Lecture notes: a two-helix minibinder on an Activator of Hsp90 ATPase 1 family protein

The target was an Activator of Hsp90 ATPase 1 family protein from Pseudomonadota, possibly one domain of it. The structures and binding effects described here were all computed; none was measured in a laboratory.

Target sequence: MTPFNPELDLELDRLLEAPPGKVWRCWTEPALLVQWFTPRPVVTRTAIIEVTPGGRFHTVMVMPDGTEDASEGCILQAIPQRRLIFTDTLEAGYRPARGPHLGFTGIITLNAEGNGTRYHARVLHRDAATCKTHADMGFHDGWGAATTQLDDLATLL

Starting design, a minibinder of 64 residues: MSLEERYERAMRKIDEVQEAYLELLAEAKKRFGDSFNYAEYFFKGASVLADLRRELRKLYRRAR

In silico complex, binder last:
């Protein structure tokens, strides 16, 4: 893994109650993904995740005021129950992104720990300004809330 | 009132608190426009309430 660079990277490390297999299902099954992916009361109305290198990662979020935000992205790596890497800088088939995007690569790592999962998310940004923008928007609170929702859902499986 | 009904009521109350929080946040955005850090407050509130919902779920799980 690339060394953590505090100017470009943000990260979250949590011990989840759910085991890696259930956490993996919540990430990789669209019907589960829509249930946790955005902090309540933001709704993920649509999710497509083709869990293979070059696969499409698409979501449509609906804000409380009804505003929609669509995201296009690409899966870069998928190692079952261990690691998922994706980016918003590419579309399906590794094509450069055509629409607006933040400019990041997300790395999700799962390691069994006790009966649960050591969950690590690292987000690599294109430049320091993008990283600061993401941090100032509330990365830790937003990704943290989603991760709490993820664990809650996964423990019910 | 059943345990399940008390749980569901508590969850609805959390939803109501979040709605009120978001109404205040929307008014602040309206008054101050882009100079107001809407996203920071939005996600902080979402984070605090996600934690509360998690604890309520854990309590219900233990009580039933």
């Amino acid at each position: 893994m690339t060394p953590f660079n505090p100017e470009l990277d943000l990260e979250l490390d949590r011990l989840l109650e759910a085991p890696p297999g259930k956490v993996w299902r919540c990430w990789t099954e669209p019907a589960l993904l829509v249930q946790w992916f955005t902090p309540r009361p933001v709704v993920t109305r649509t999710a497509i995740i083709e869990v293979t290198p070059g696969g499409r990662f698409h979501t449509v979020m609906v804000m409380p005021d009804g505003t929609e935000d669509a995201s296009e992205g690409c899966i870069l790596q998928a190692i079952p129950q261990r690691r998922l890497i994706f980016t918003d800088t590419l579309e399906a088939g590794y094509r450069p992104a055509r629409g607006p995007h933040l400019g990041f690569t997300g790395i999700i790592t799962l390691n069994a720990e006790g009966n649960g999962t050591r969950y690590h998310a690292r987000v690599l940004h294109r430049d320091a300004a993008t990283c600061k923008t993401h941090a100032d928007m509330g990365f830790h609170d937003g990704w943290g809330a989603a991760t709490t929702q993820l664990d809650d859902l996964a423990t019910l499986l | 009132m059943s345990l399940e009904e008390r749980y569901e009521r508590a969850m609805r109350k959390i939803d109501e608190v979040q709605e009120a929080y978001l109404e205040l946040l929307a008014e602040a955005k309206k008054r101050f426009g882009d100079s107001f850090n809407y996203a920071e407050y939005f996600f902080k509130g979402a984070s605090v309430l996600a934690d509360l919902r998690r604890e309520l779920r854990k309590l219900y799980r233990r009580a039933r």

The starting design set two helices against the target. On helix 1, the binder's D15 formed a salt bridge with the target's R40, Q18 hydrogen-bonded to the backbone of R40, and L22 lay against P41. Helix 2 supplied most of the interface. Its A39 met the target's M137, F42 sat among P41, V42 and P64, and F43 touched P39, D141 and G142. Further along, K44 paired with D141, A50 rested on A145, and R54, R57, K58 and R61 faced the acidic residues E17, D151 and D152.

Each mutant below was compared with the parent sequence, meaning the best design so far. Its changes were carried forward only if predicted binding improved; otherwise the parent sequence stayed as it was.

1. The first mutant combined A39I + R54Y, and its predicted binding was greatly reduced. I39 still touched the target's M137. R54 had formed salt bridges with E17, D151 and D152 and lain against T148 and D152; Y54 kept T148 and hydrogen-bonded to D151, but lost E17 and D152. Losing those charged contacts probably hurt, though the two changes were not separated.

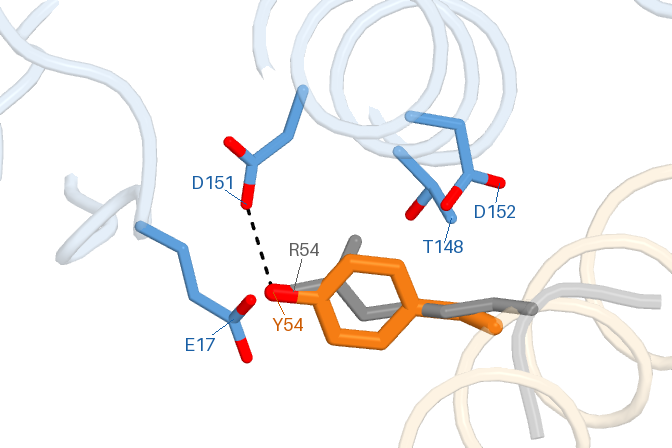
Close-up of R54Y with the target's E17, T148, D151 and D152; the old side chain is gray, the new one orange and the target's residues blue. Dashes in these pictures mark polar contacts in a single prediction; the discussion ignores those that don't recur across predictions.

2. A46V + R54K was expected to be a much weaker binder. V46, on helix 2, rested against the target's P39, where A46 had made only marginal contact. K54 kept its positive charge but held only T148, close to the like-charged R14, and the salt bridges to E17, D151 and D152 were gone. The binder's F43 also lost P39 and D141. Charge alone, it seems, did not preserve the role of R54.

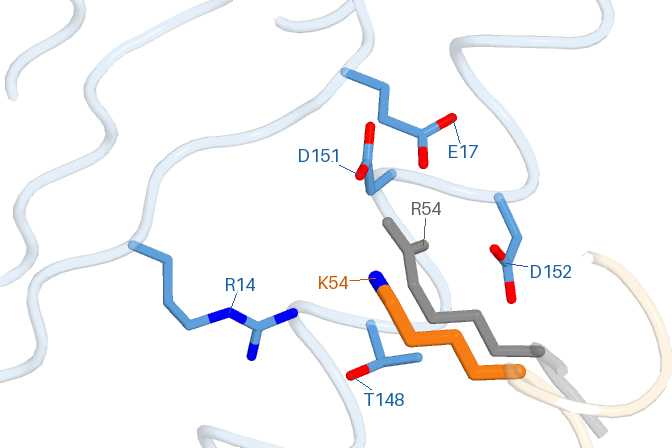
Close-up of R54K with the target's R14, E17, T148, D151 and D152.

3. With S47G + R61N, predicted binding was reduced. S47, midway along helix 2, had lain against the target's D141; G47 has no side chain and only grazed A145. Near the end of the helix, R61 had paired with E17, while the neutral N61 made no steady contact. The loss of both contacts plausibly explains the result, but not how much each mattered.

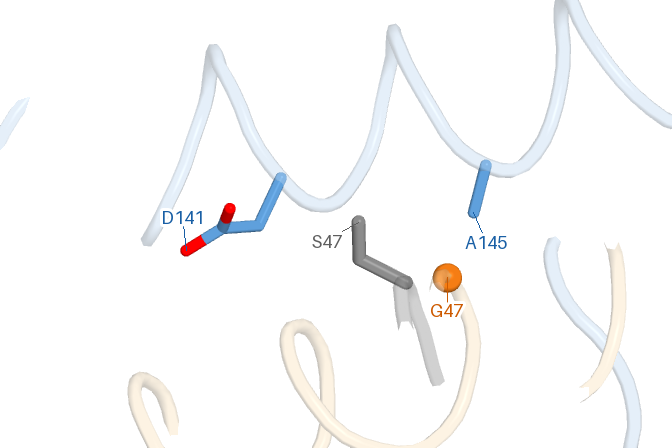
Close-up of S47G with the target's D141 and A145.

4. The next mutant, A50W + D51L, was expected to be a much weaker binder. A50 had rested on the target's A145, and its neighbor D51 had come only marginally near T148. The mutant could not be placed reliably on the target, so its new contacts are unknown. Tryptophan is far larger than alanine, and crowding at position 50 is a reasonable suspicion.

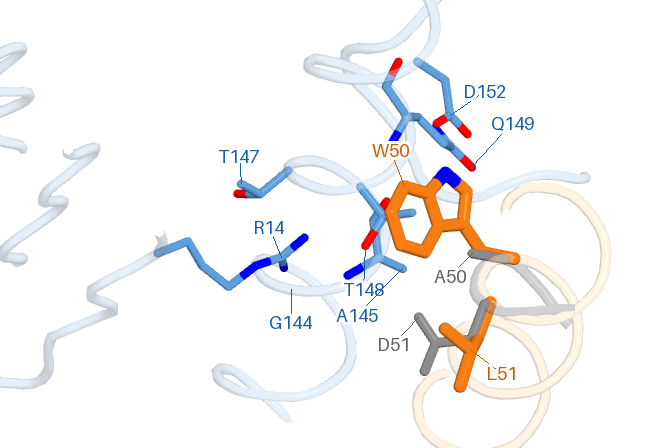
A50W and D51L laid onto the earlier design's pose, with the target's R14, G144, A145, T147, T148, Q149 and D152.

5. F36I + S47N was predicted to improve binding, so both changes entered the parent sequence. Position 36, in the loop between the helices, had no steady target contact before or after. N47 still lay against the target's D141, and now also touched A145 and hydrogen-bonded to D141 and to the backbone of A145. The binder's N37 gained a hydrogen bond to the backbone of D136. The polar amide of N47 offers a likely reason, although F36I was not tested apart from it.

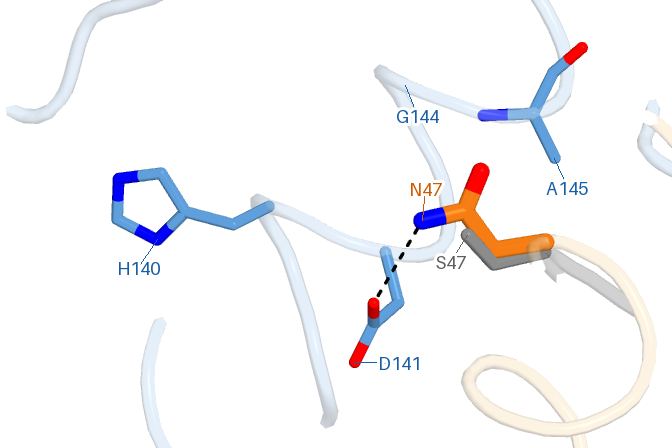
Close-up of S47N with the target's H140, D141, G144 and A145.

6. D15Y + A50E left predicted binding greatly reduced. Y15 made no steady contact, so the salt bridge from D15 to the target's R40 was lost. E50 formed its own salt bridge with R40 and still touched A145 and T148, but it brought a negative charge close to D152. That repulsion may have contributed. Elsewhere, R54 no longer rested on D152, and K58 lost its salt bridge with E17.

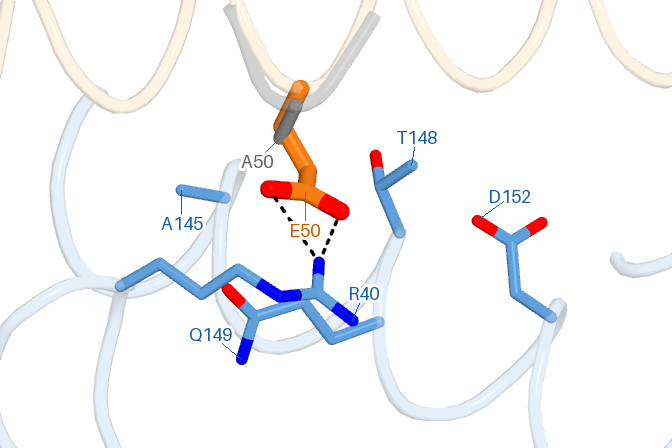
Close-up of A50E with the target's R40, A145, T148, Q149 and D152.

7. The mutant N37H + A39V was expected to be a weaker binder. In the loop, N37 had hydrogen-bonded to the backbone of the target's D136, whereas H37 made no steady contact. V39 still touched M137, as A39 had. The lost hydrogen bond may be part of the reason, but the pair leaves the share of A39V open.

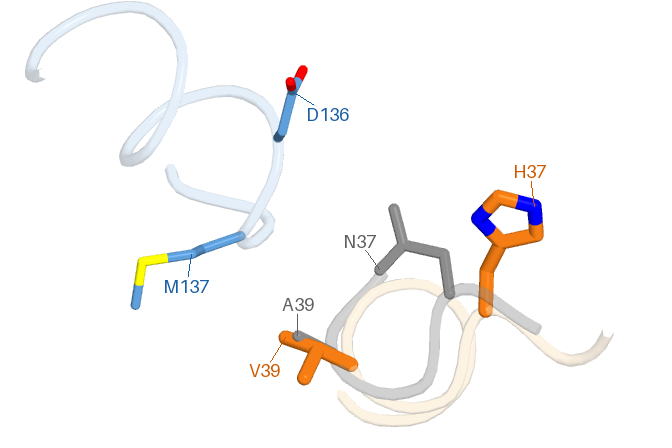
Close-up of A39V and N37H with the target's D136 and M137.

8. Predicted binding was greatly reduced by K44Y + R53E. K44 had formed a salt bridge with the target's D141, and R53 had lain against R40 despite their like charges. E53 might have been expected to suit R40 better, yet the mutant had no dependable predicted placement. The available contacts do not explain why.

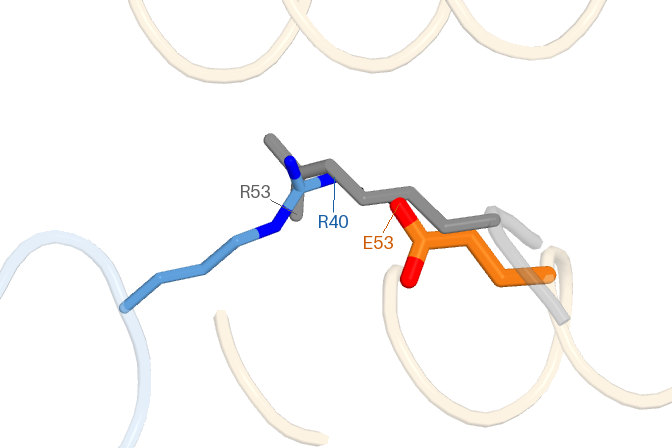
Close-up of R53E with the target's R40.

9. Q18Y + N47I was expected to be a much weaker binder. Q18 had hydrogen-bonded to the backbone of the target's R40 and touched P41, while N47 had bonded to D141 and to the backbone of A145. No reliable placement was predicted for the mutant. Isoleucine's side chain cannot form hydrogen bonds, which probably counted against it at position 47.

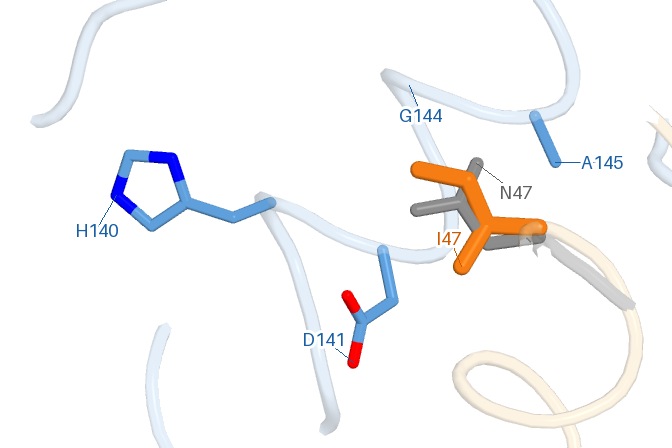
Close-up of N47I with the target's H140, D141, G144 and A145.

10. For L22F + E40R, predicted binding was essentially unchanged. F22 kept the contact of L22 with the target's P41, one hydrophobic side chain standing in for another. The binder's E40 had lightly approached D136 and M137; its replacement came near M137 only. Hydrogen bonds from Q18 to the backbone of the target's R40 and from N37 to that of D136 disappeared, without a net predicted penalty.

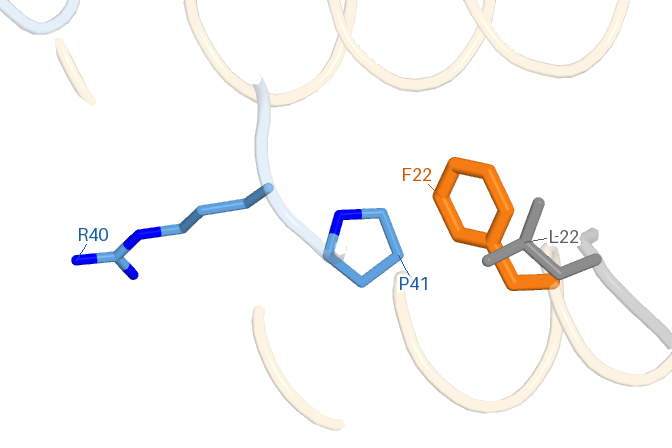
Close-up of L22F with the target's R40 and P41.

11. F43R + N47W was expected to be a much weaker binder. F43 had touched the target's P39, D141 and G142, and N47 had held D141 and A145. The mutant could not be positioned with confidence, so no new contacts can be described. Tryptophan is much bulkier than asparagine and may not have fitted there.

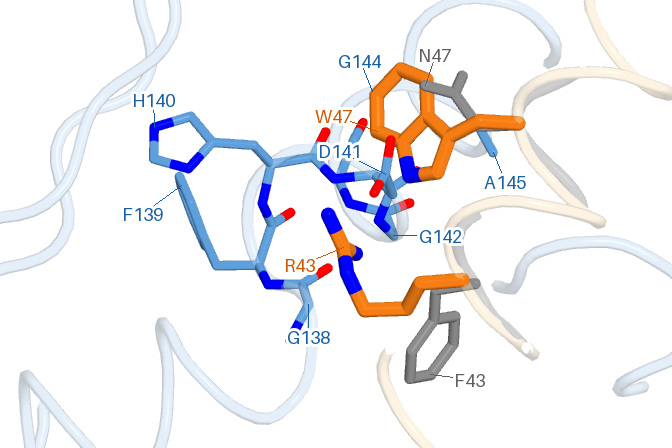
N47W and F43R laid onto the earlier design's pose, with the target's G138, F139, H140, D141, G142, W143, G144 and A145.

12. E40K + R54H was expected to be a stronger binder, and both changes joined the parent sequence. E40 had only skirted the target's D136 and M137; K40 formed a backbone-to-backbone hydrogen bond with M137. H54 gave up the salt bridges of R54 but still lay against T148 and D152 and hydrogen-bonded to D152. Keeping D152, which Y54 and K54 had not, may be why histidine was accepted. K58 lost its salt bridge with E17, and the pair does not show which change helped.

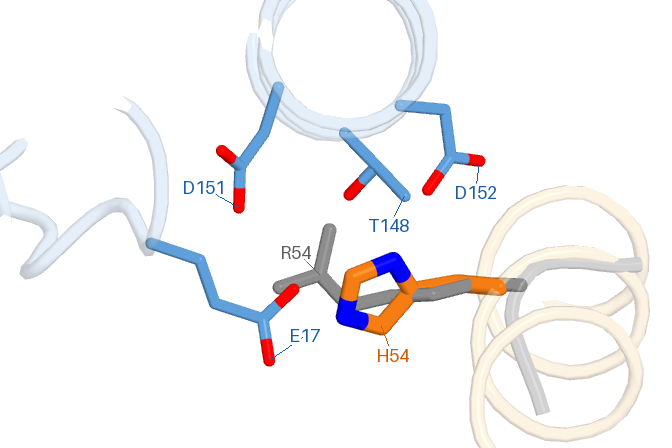
Close-up of R54H with the target's E17, T148, D151 and D152.

13. A39M + F43A left predicted binding about the same. M39 still touched the target's M137. A43 gave up P39 and G142 but kept D141 and met G138. Q18 regained P41, while K40 lost its backbone bond to M137 and F42 lost P64. These gains and losses may have roughly offset one another.

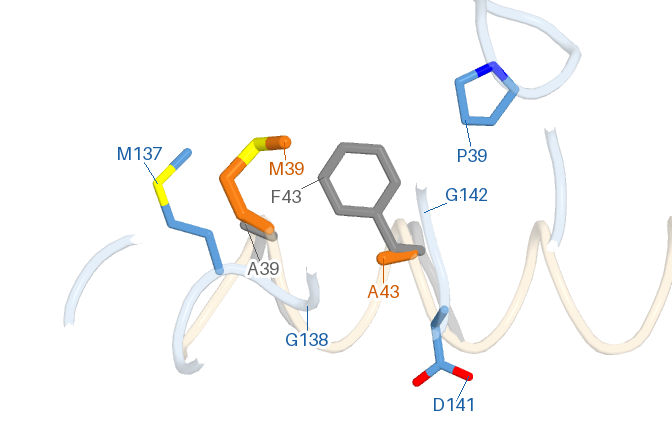
Close-up of F43A and A39M with the target's P39, M137, G138, D141 and G142.

14. F43H + R53W reduced predicted binding. H43 kept the target's D141 and G142 and gained a hydrogen bond to the backbone of M137, but lost P39. W53 still rested on R40, and K40 lost its backbone bond to M137. The contacts do not clearly account for the drop.

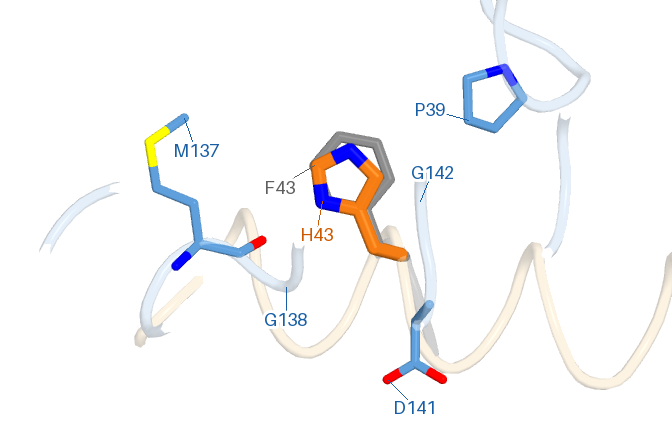
Close-up of F43H with the target's P39, M137, G138, D141 and G142.

15. E4K + R62A had no appreciable effect on predicted binding. Positions 4 and 62, near the two ends of the binder, made no steady target contact before or after, which fits the lack of effect even though both changes altered charge.

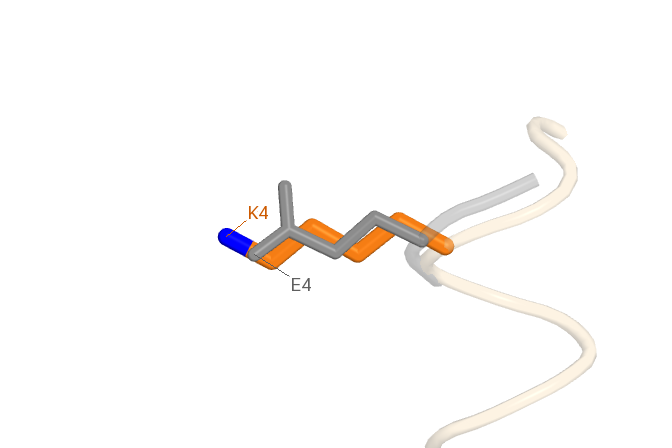
Close-up of E4K, with no target residue near enough to be drawn.

16. With F43A + R57L, predicted binding was again about level with the parent sequence. A43 touched the target's G138 and D141, as in the earlier mutant. L57 lost the salt bridge of R57 with D152 but still lay against D152 and reached L156. That new hydrophobic contact may have compensated for the lost charge pair.

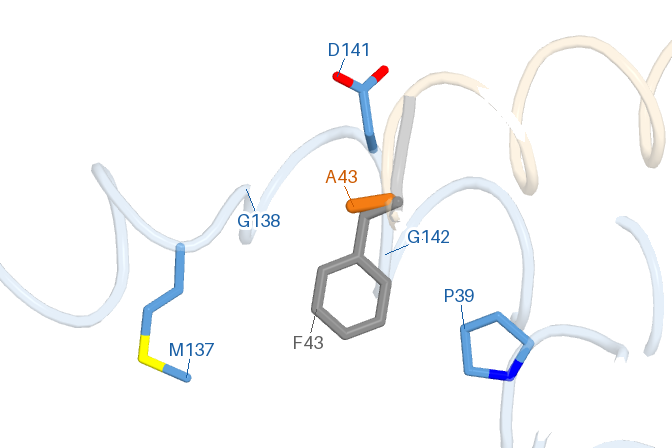
Close-up of F43A with the target's P39, M137, G138, D141 and G142.

17. A39M + K44A was predicted to bind about as well as the parent sequence. M39 held on to the target's M137. A44 lost the salt bridge of K44 and made only slight contact with D141, while F43 picked up G138. In this pairing, at least, the salt bridge appeared dispensable.

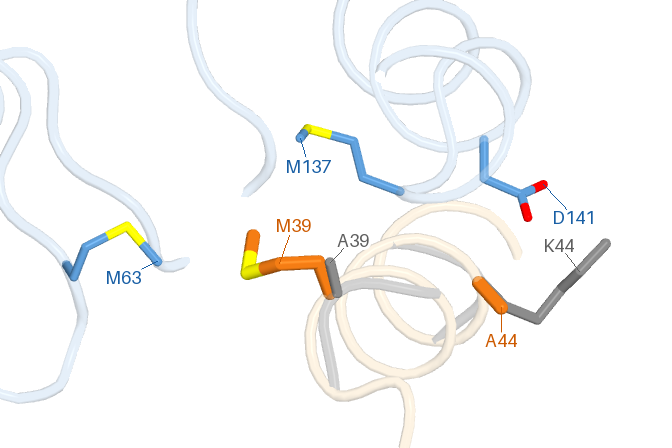
Close-up of A39M and K44A with the target's M63, M137 and D141.

18. K40D + F42V was expected to be a weaker binder. D40 lost the backbone bond of K40 to the target's M137 and placed a negative charge near D141. V42 gave up P41 and V42 of the target, kept P64 and added M63. The binder's A39 also lost M137, although Q18, L22 and Y38 gained contacts. Repulsion at D141 is one likely cause.

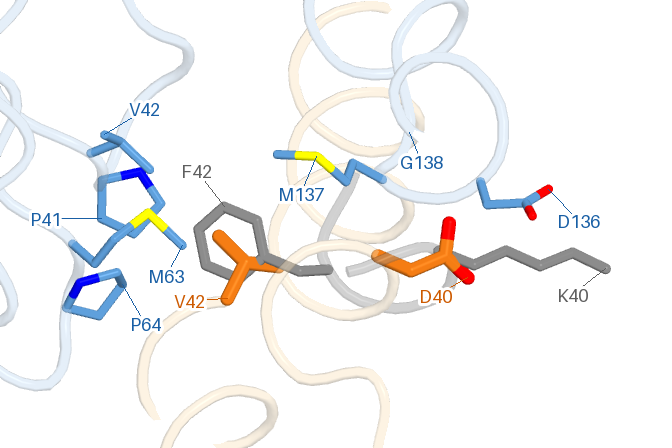
Close-up of F42V and K40D with the target's P41, V42, M63, P64, D136, M137 and G138.

The best design overall was the mutant from paragraph 12, carrying F36I, S47N, E40K and R54H. It was expected to be a far stronger binder than the starting design, and its interface was modelled with confidence.

Final design: MSLEERYERAMRKIDEVQEAYLELLAEAKKRFGDSINYAKYFFKGANVLADLRHELRKLYRRAR

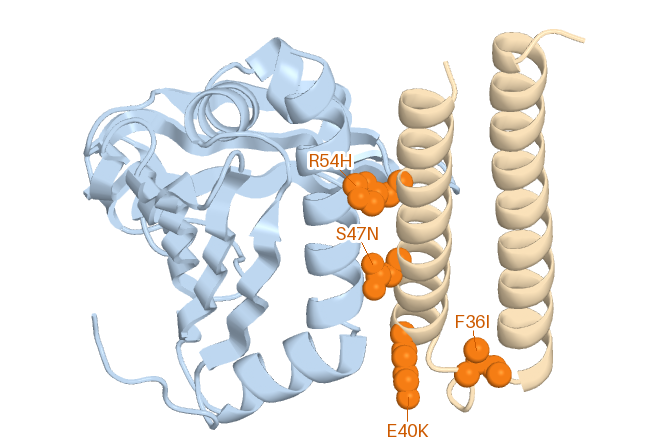
The whole final complex, with the target pale blue, the binder pale orange, and the side chains that differ from the start shown as orange spheres.

What this target wants from a binder, according to the predictions, is a second helix that fits closely and matches the target's polar and acidic spots. Position 47 favored asparagine, which reached the target's D141 and A145; glycine, isoleucine and tryptophan all appeared in weaker mutants. Position 54 favored a side chain that stays on T148 and D152: histidine did, while tyrosine and lysine lost D152. Position 50 favored small alanine over bulky tryptophan or acidic glutamate.

At position 40, lysine was in an improved mutant, arginine in a neutral one and aspartate in a weaker one, so a negative charge there is best avoided. Position 42 seemed to suit phenylalanine, beside the target's P41, V42 and P64, though valine was tried only alongside K40D. Position 43 accepted alanine twice, but histidine and arginine came in weaker mutants. Position 39 tolerated methionine twice against M137.

Basic residues at 44 and 57 matched the target's acids, yet neutral replacements at both were tolerated in the pairs tried. On helix 1, L22 called for a hydrophobic side chain against P41, while D15 and Q18 engaged R40 and were replaced only in much weaker mutants. Since every mutant carried two changes, these preferences remain predictions about combinations, not proof about single residues.